The target is human serine/arginine-rich splicing factor 11 (SRSF11).

Target sequence: EVIQVTNVSPSASSEQMRTLFGFLGKIDELRLFPPDDSPLPVSSRVCFVKFHDPDSAVVAQHLTNTVFVDRALIVVPYAEG

Starting nanobody, numbered sequentially along the chain: QVQLVETGGGLVQPGGSLRLSCTASGFTFSSYAMYWVRQAPGKGLEWLSGISGSGGSTSYARSVKGRFTISRDNAKNTLYLQMNSLQPDDTAVYFCAKEGTETGSTYTFIYWGQGTQVTVSS

All structures and binding changes described here are computational predictions rather than measurements.

## Design 1: positions 102 and 110

For methionine in place of the binder's Ile110 and tyrosine in place of Glu102, both in CDR3, the model predicts equally poor binding. Neither this variant nor the starting nanobody docks convincingly, so the start remains the running best.

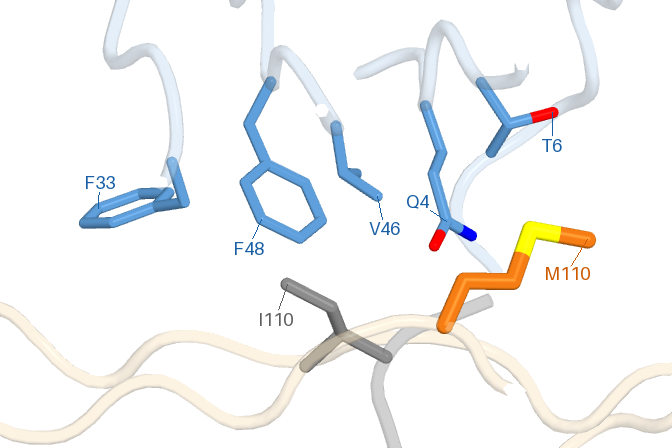
Methionine (orange) in place of Ile110 (gray), with target Gln4, Thr6, Phe33, Val46 and Phe48 in blue. These views use one predicted model apiece and draw its polar contacts as dashes; the text counts only contacts that most of the models share.

## Design 2: positions 35 and 102

Consider tryptophan in place of Tyr35 in CDR1, with tyrosine in place of Glu102. Predicted binding stays just as poor. There is still no reliable placement from which to read contacts, and neither swap is kept.

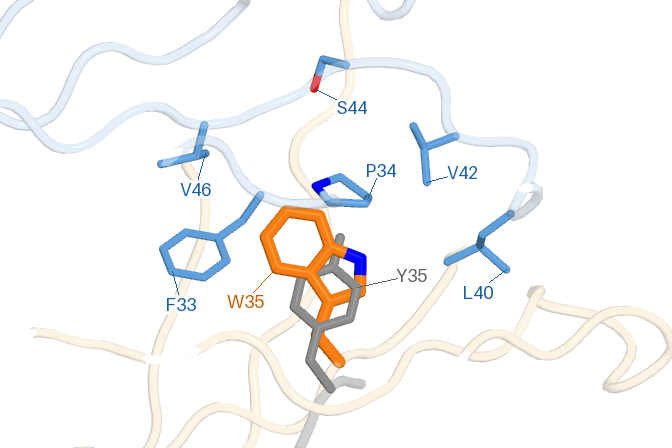
Tryptophan in place of Tyr35, with target Phe33, Pro34, Leu40 and Val46.

## Design 3: positions 52, 102 and 109

Tyrosine in place of both Ser52 (CDR2) and Glu102, with valine in place of Phe109 (CDR3), is expected to leave the nanobody no better able to bind. Its placement remains uncertain, and the start is retained.

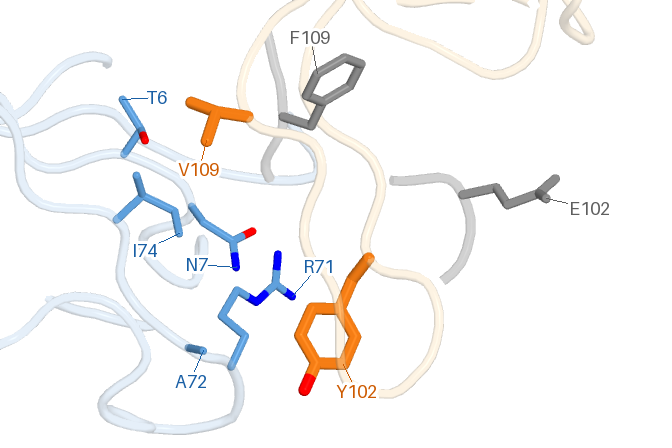
Valine in place of Phe109 and tyrosine in place of Glu102, old binder overlaid on the new pose, with target Thr6, Asn7, Arg71 and Ile74.

## Design 4: positions 59 and 108

For isoleucine in place of both Ser59 (CDR2) and Thr108 (CDR3), the model again predicts equally poor binding. The added hydrophobic surface yields no credible complex, and both swaps are dropped.

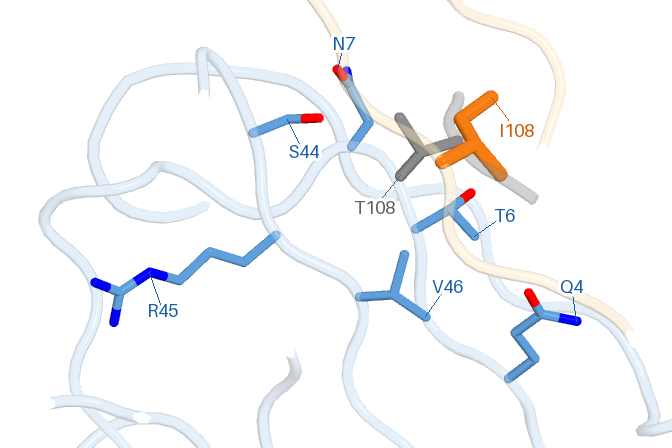
Isoleucine in place of Thr108, with target Gln4, Thr6, Asn7 and Val46.

## Design 5: across CDR3

Take valine in place of Ala97, tyrosine in place of Glu102, glutamate in place of Thr108, isoleucine in place of Phe109 and glutamine in place of Ile110. Together they greatly help predicted binding, and this becomes the running best.

The nanobody now adopts a defined pose. Its Tyr102 lies against target Asn7 and Arg71 and hydrogen-bonds through its backbone to target Ser43, while its Gln110 meets target Val46. The other new residues make no consistent contact. No single swap can be credited, and Tyr102 was not sufficient in earlier designs.

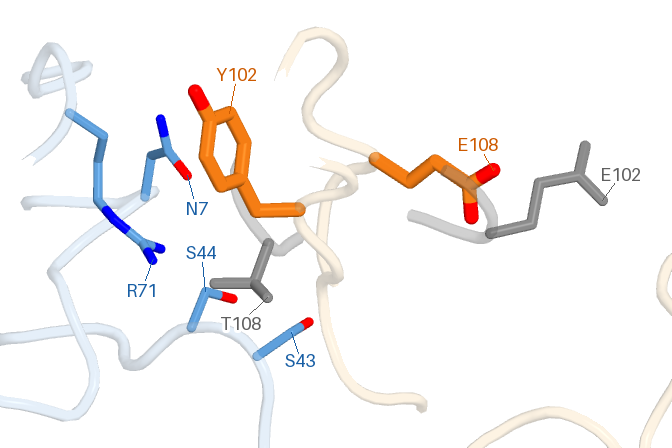
Tyrosine in place of Glu102 and glutamate in place of Thr108, old binder overlaid on the new pose, with target Asn7, Ser43, Ser44 and Arg71.

## Design 6: position 35

Tryptophan in place of Tyr35 is expected to leave the nanobody better able to bind, and is carried forward. The tyrosine touched target Pro34 and Leu40; the tryptophan keeps Pro34 and exchanges Leu40 for the strand residues Phe33 and Val46. Its larger ring probably covers this hydrophobic patch more fully. The same swap brought no gain in design 2, suggesting that it depends on the remodelled CDR3.

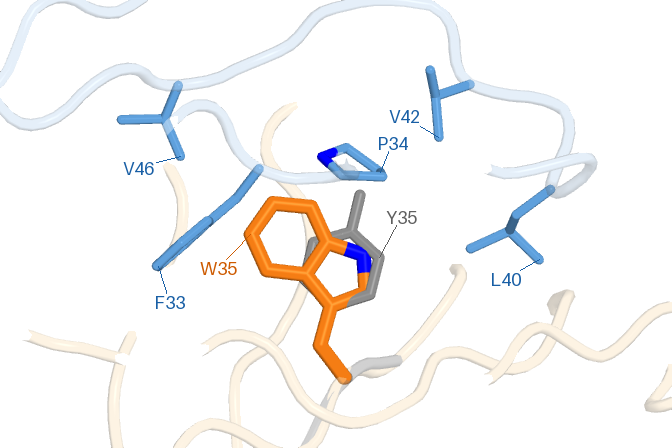
Tryptophan in place of Tyr35, with target Phe33, Pro34, Leu40 and Val46.

## Design 7: position 110

For aspartate in place of Gln110, the model predicts slightly improved binding, giving a new running best. Both residues hydrogen-bond to target Gln4, but the shorter aspartate loses contact with target Val46. Its carboxylate may be the better acceptor, although the contacts alone do not explain the gain.

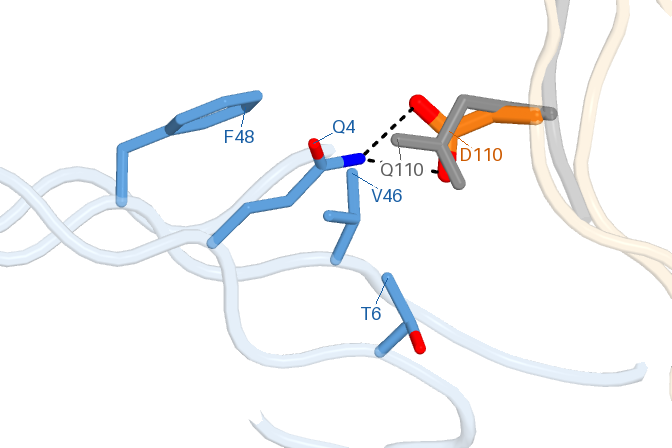
Aspartate in place of Gln110, with target Gln4, Thr6, Val46 and Phe48.

## Design 8: positions 33, 57 and 105

Consider threonine in place of both Ala33 (CDR1) and Ser57 (CDR2), with tyrosine in place of Ser105 (CDR3). Predicted binding hardly changes, and the running best stands.

Ala33 and Ser57 only graze the target loop around Leu40. Thr33 rests on that leucine and hydrogen-bonds to the backbone of target Pro41, while Thr57 covers target Pro39 through Pro41. The binder's Trp47, Ser52 and Ser59 also gain loop contacts, but Tyr105 finds no steady partner. Hydrogen bonds from binder Ser59 to target Ser38 and from binder Tyr107 to the target Asn7 backbone disappear, perhaps offsetting these gains.

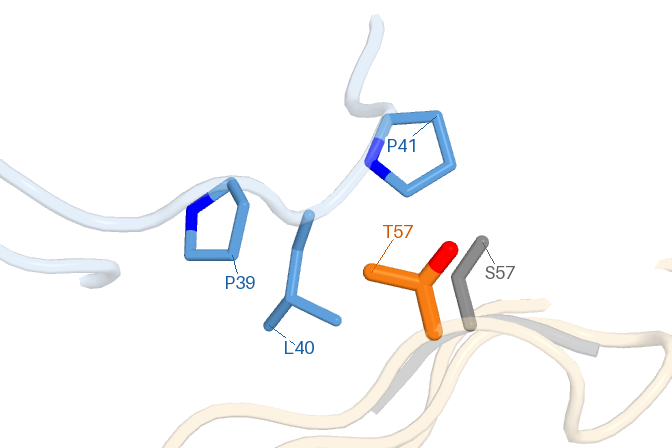
Threonine in place of Ser57, with target Pro39, Leu40 and Pro41.

## Design 9: positions 33, 35 and 109

Valine in place of Ala33, with tyrosine in place of both Trp35 and Ile109, is expected to leave the nanobody about as able to bind, and none is kept. Val33 reaches target Val42, and Tyr109 adds target Ile74 to the Thr6 contact that isoleucine now makes. Tyr35, however, retains target Pro34 while losing Phe33 and Val46. Contacts elsewhere shift as in design 8, and gains and losses plausibly cancel.

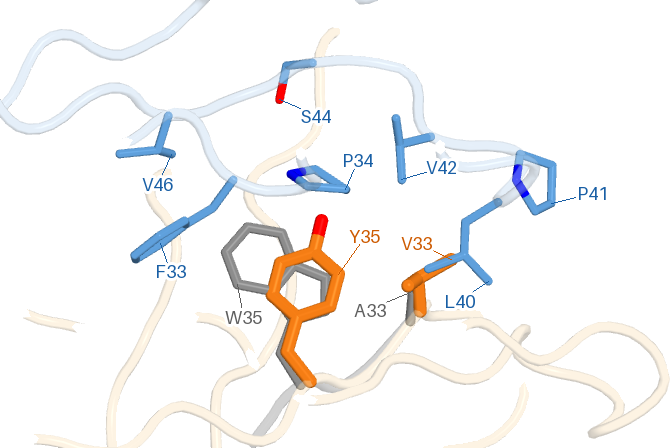
Tyrosine in place of Trp35 and valine in place of Ala33, with target Phe33, Pro34, Val42 and Val46.

## Design 10: positions 35 and 57

For arginine in place of Trp35 and valine in place of Ser57, the model predicts severely impaired binding, and both are discarded. The nanobody no longer docks reliably. Placing a charge against target Phe33, Pro34 and Val46 is a likely cause, though the valine's effect cannot be separated.

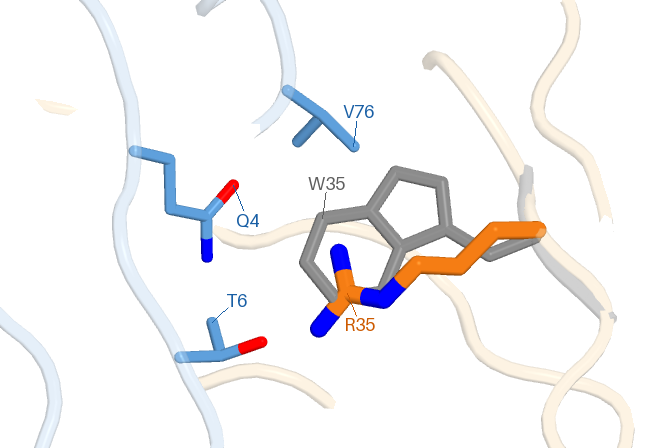
Arginine in place of Trp35, old binder overlaid on the new pose, with target Gln4, Thr6 and Val76.

## Design 11: position 102

Take phenylalanine in place of Tyr102. It makes little difference to predicted binding, so tyrosine stays. Phenylalanine loses target Asn7 but preserves the contact with Arg71 and the backbone hydrogen bond to Ser43. Elsewhere, binder Phe95 and Asp110 pick up target Glu80 and Val46, respectively. The hydroxyl thus appears dispensable.

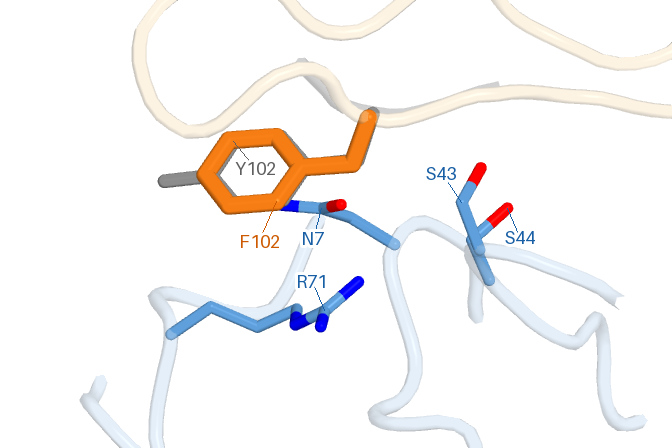
Phenylalanine in place of Tyr102, with target Asn7, Ser43, Ser44 and Arg71.

## Design 12: positions 33 and 57

Threonine in place of both Ala33 and Ser57 is expected to leave the nanobody slightly better able to bind, and the pair joins the running best. As in design 8, glancing contacts become close packing along target Pro39 through Pro41, and Thr33 hydrogen-bonds to the loop's backbone. Threonine's methyl and hydroxyl groups seem suited to a nonpolar loop with exposed backbone.

Binder Ser59 again loses its hydrogen bond, but Tyr107 keeps its own. The comparison suggests that Tyr105 masked a small benefit, possibly by disturbing Tyr107.

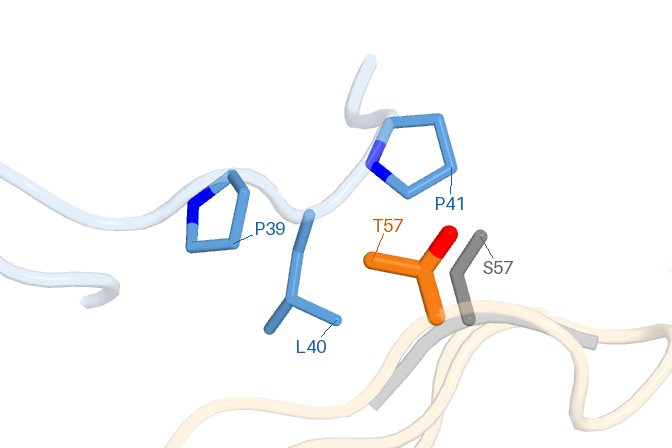
Threonine in place of Ser57, with target Pro39, Leu40 and Pro41.

## Design 13: positions 50 and 57

For valine in place of Gly50 and methionine in place of Thr57, both in CDR2, the model predicts much weaker binding, and neither is kept. Gly50 had skimmed target Leu40 and Thr57 had fitted against the same loop; now no dependable pose remains. Either larger side chain could crowd that loop.

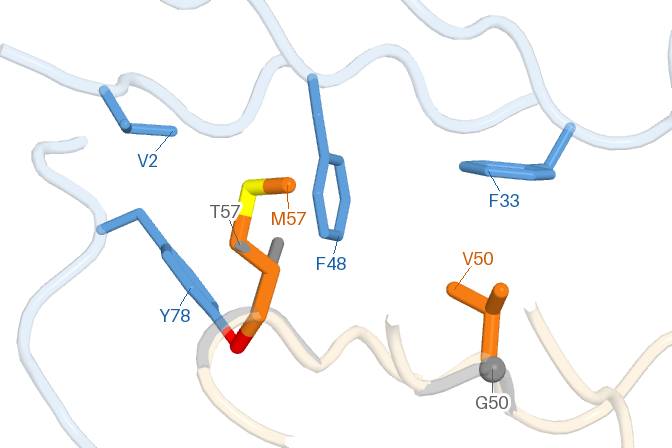
Methionine in place of Thr57 and valine in place of Gly50, old binder overlaid on the new pose, with target Val2, Phe33, Phe48 and Tyr78.

## Design 14: positions 50, 52 and 110

Consider leucine in place of each of Gly50, Ser52 and Asp110. This greatly hurts predicted binding, and the running best is unchanged. With the placement now uncertain, the cause can only be inferred: the leucines may crowd target Leu40 and Pro41, and a leucine side chain cannot reproduce aspartate's hydrogen bond to target Gln4.

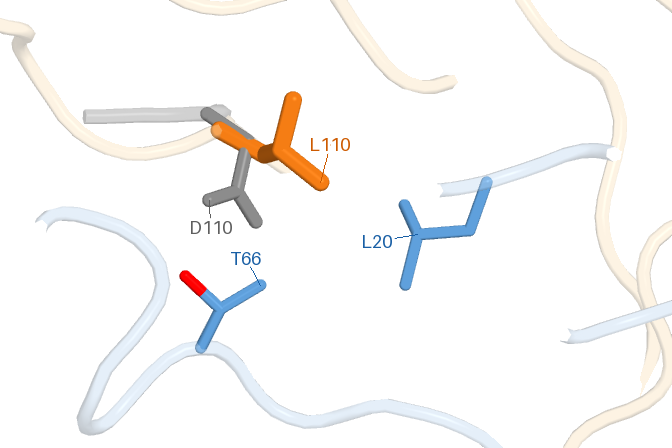
Leucine in place of Asp110, old binder overlaid on the new pose, with target Leu20 and Thr66.

## What the predictions favor

Design 12 is the best overall, with far better predicted binding than the start and an interface modelled with moderate confidence. It carries Thr33, Trp35, Thr57, Val97, Tyr102, Glu108, Ile109 and Asp110.

Final sequence: QVQLVETGGGLVQPGGSLRLSCTASGFTFSSYTMWWVRQAPGKGLEWLSGISGSGGTTSYARSVKGRFTISRDNAKNTLYLQMNSLQPDDTAVYFCVKEGTYTGSTYEIDYWGQGTQVTVSS

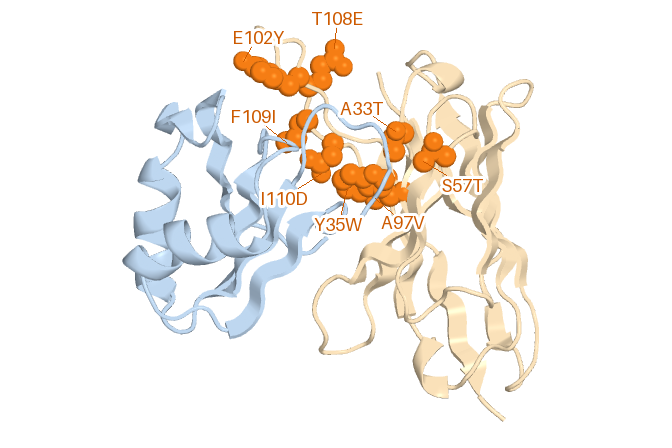
The final complex, with the target pale blue, the binder pale orange and side chains that differ from the start as orange spheres.

The predictions favor hydrophobic cover for the target surface around Phe33, Val46 and Phe48, supplied by a large aromatic at binder position 35 and by framework Val37, Leu45, Trp47 and Trp112. Against the target's Pro39 to Pro41 loop, they favor compact residues: threonines at 33 and 57, supported by serines at 52 and 59.

In CDR3, they favor an aromatic ring at 102 against target Arg71, Tyr107 and Ile109 over target Thr6, and a hydrogen-bond partner at 110 for target Gln4. Hydrogen bonds from the backbone of binder Gly100 and Tyr102 to target Ser44 and Ser43, and from binder Tyr107 to the target Asn7 backbone, appear worth preserving.

The changes to avoid appear to be a positive charge at 35, added bulk around 50, 52 and 57, and leucine at 110, although each was disfavored only in combination with other swaps.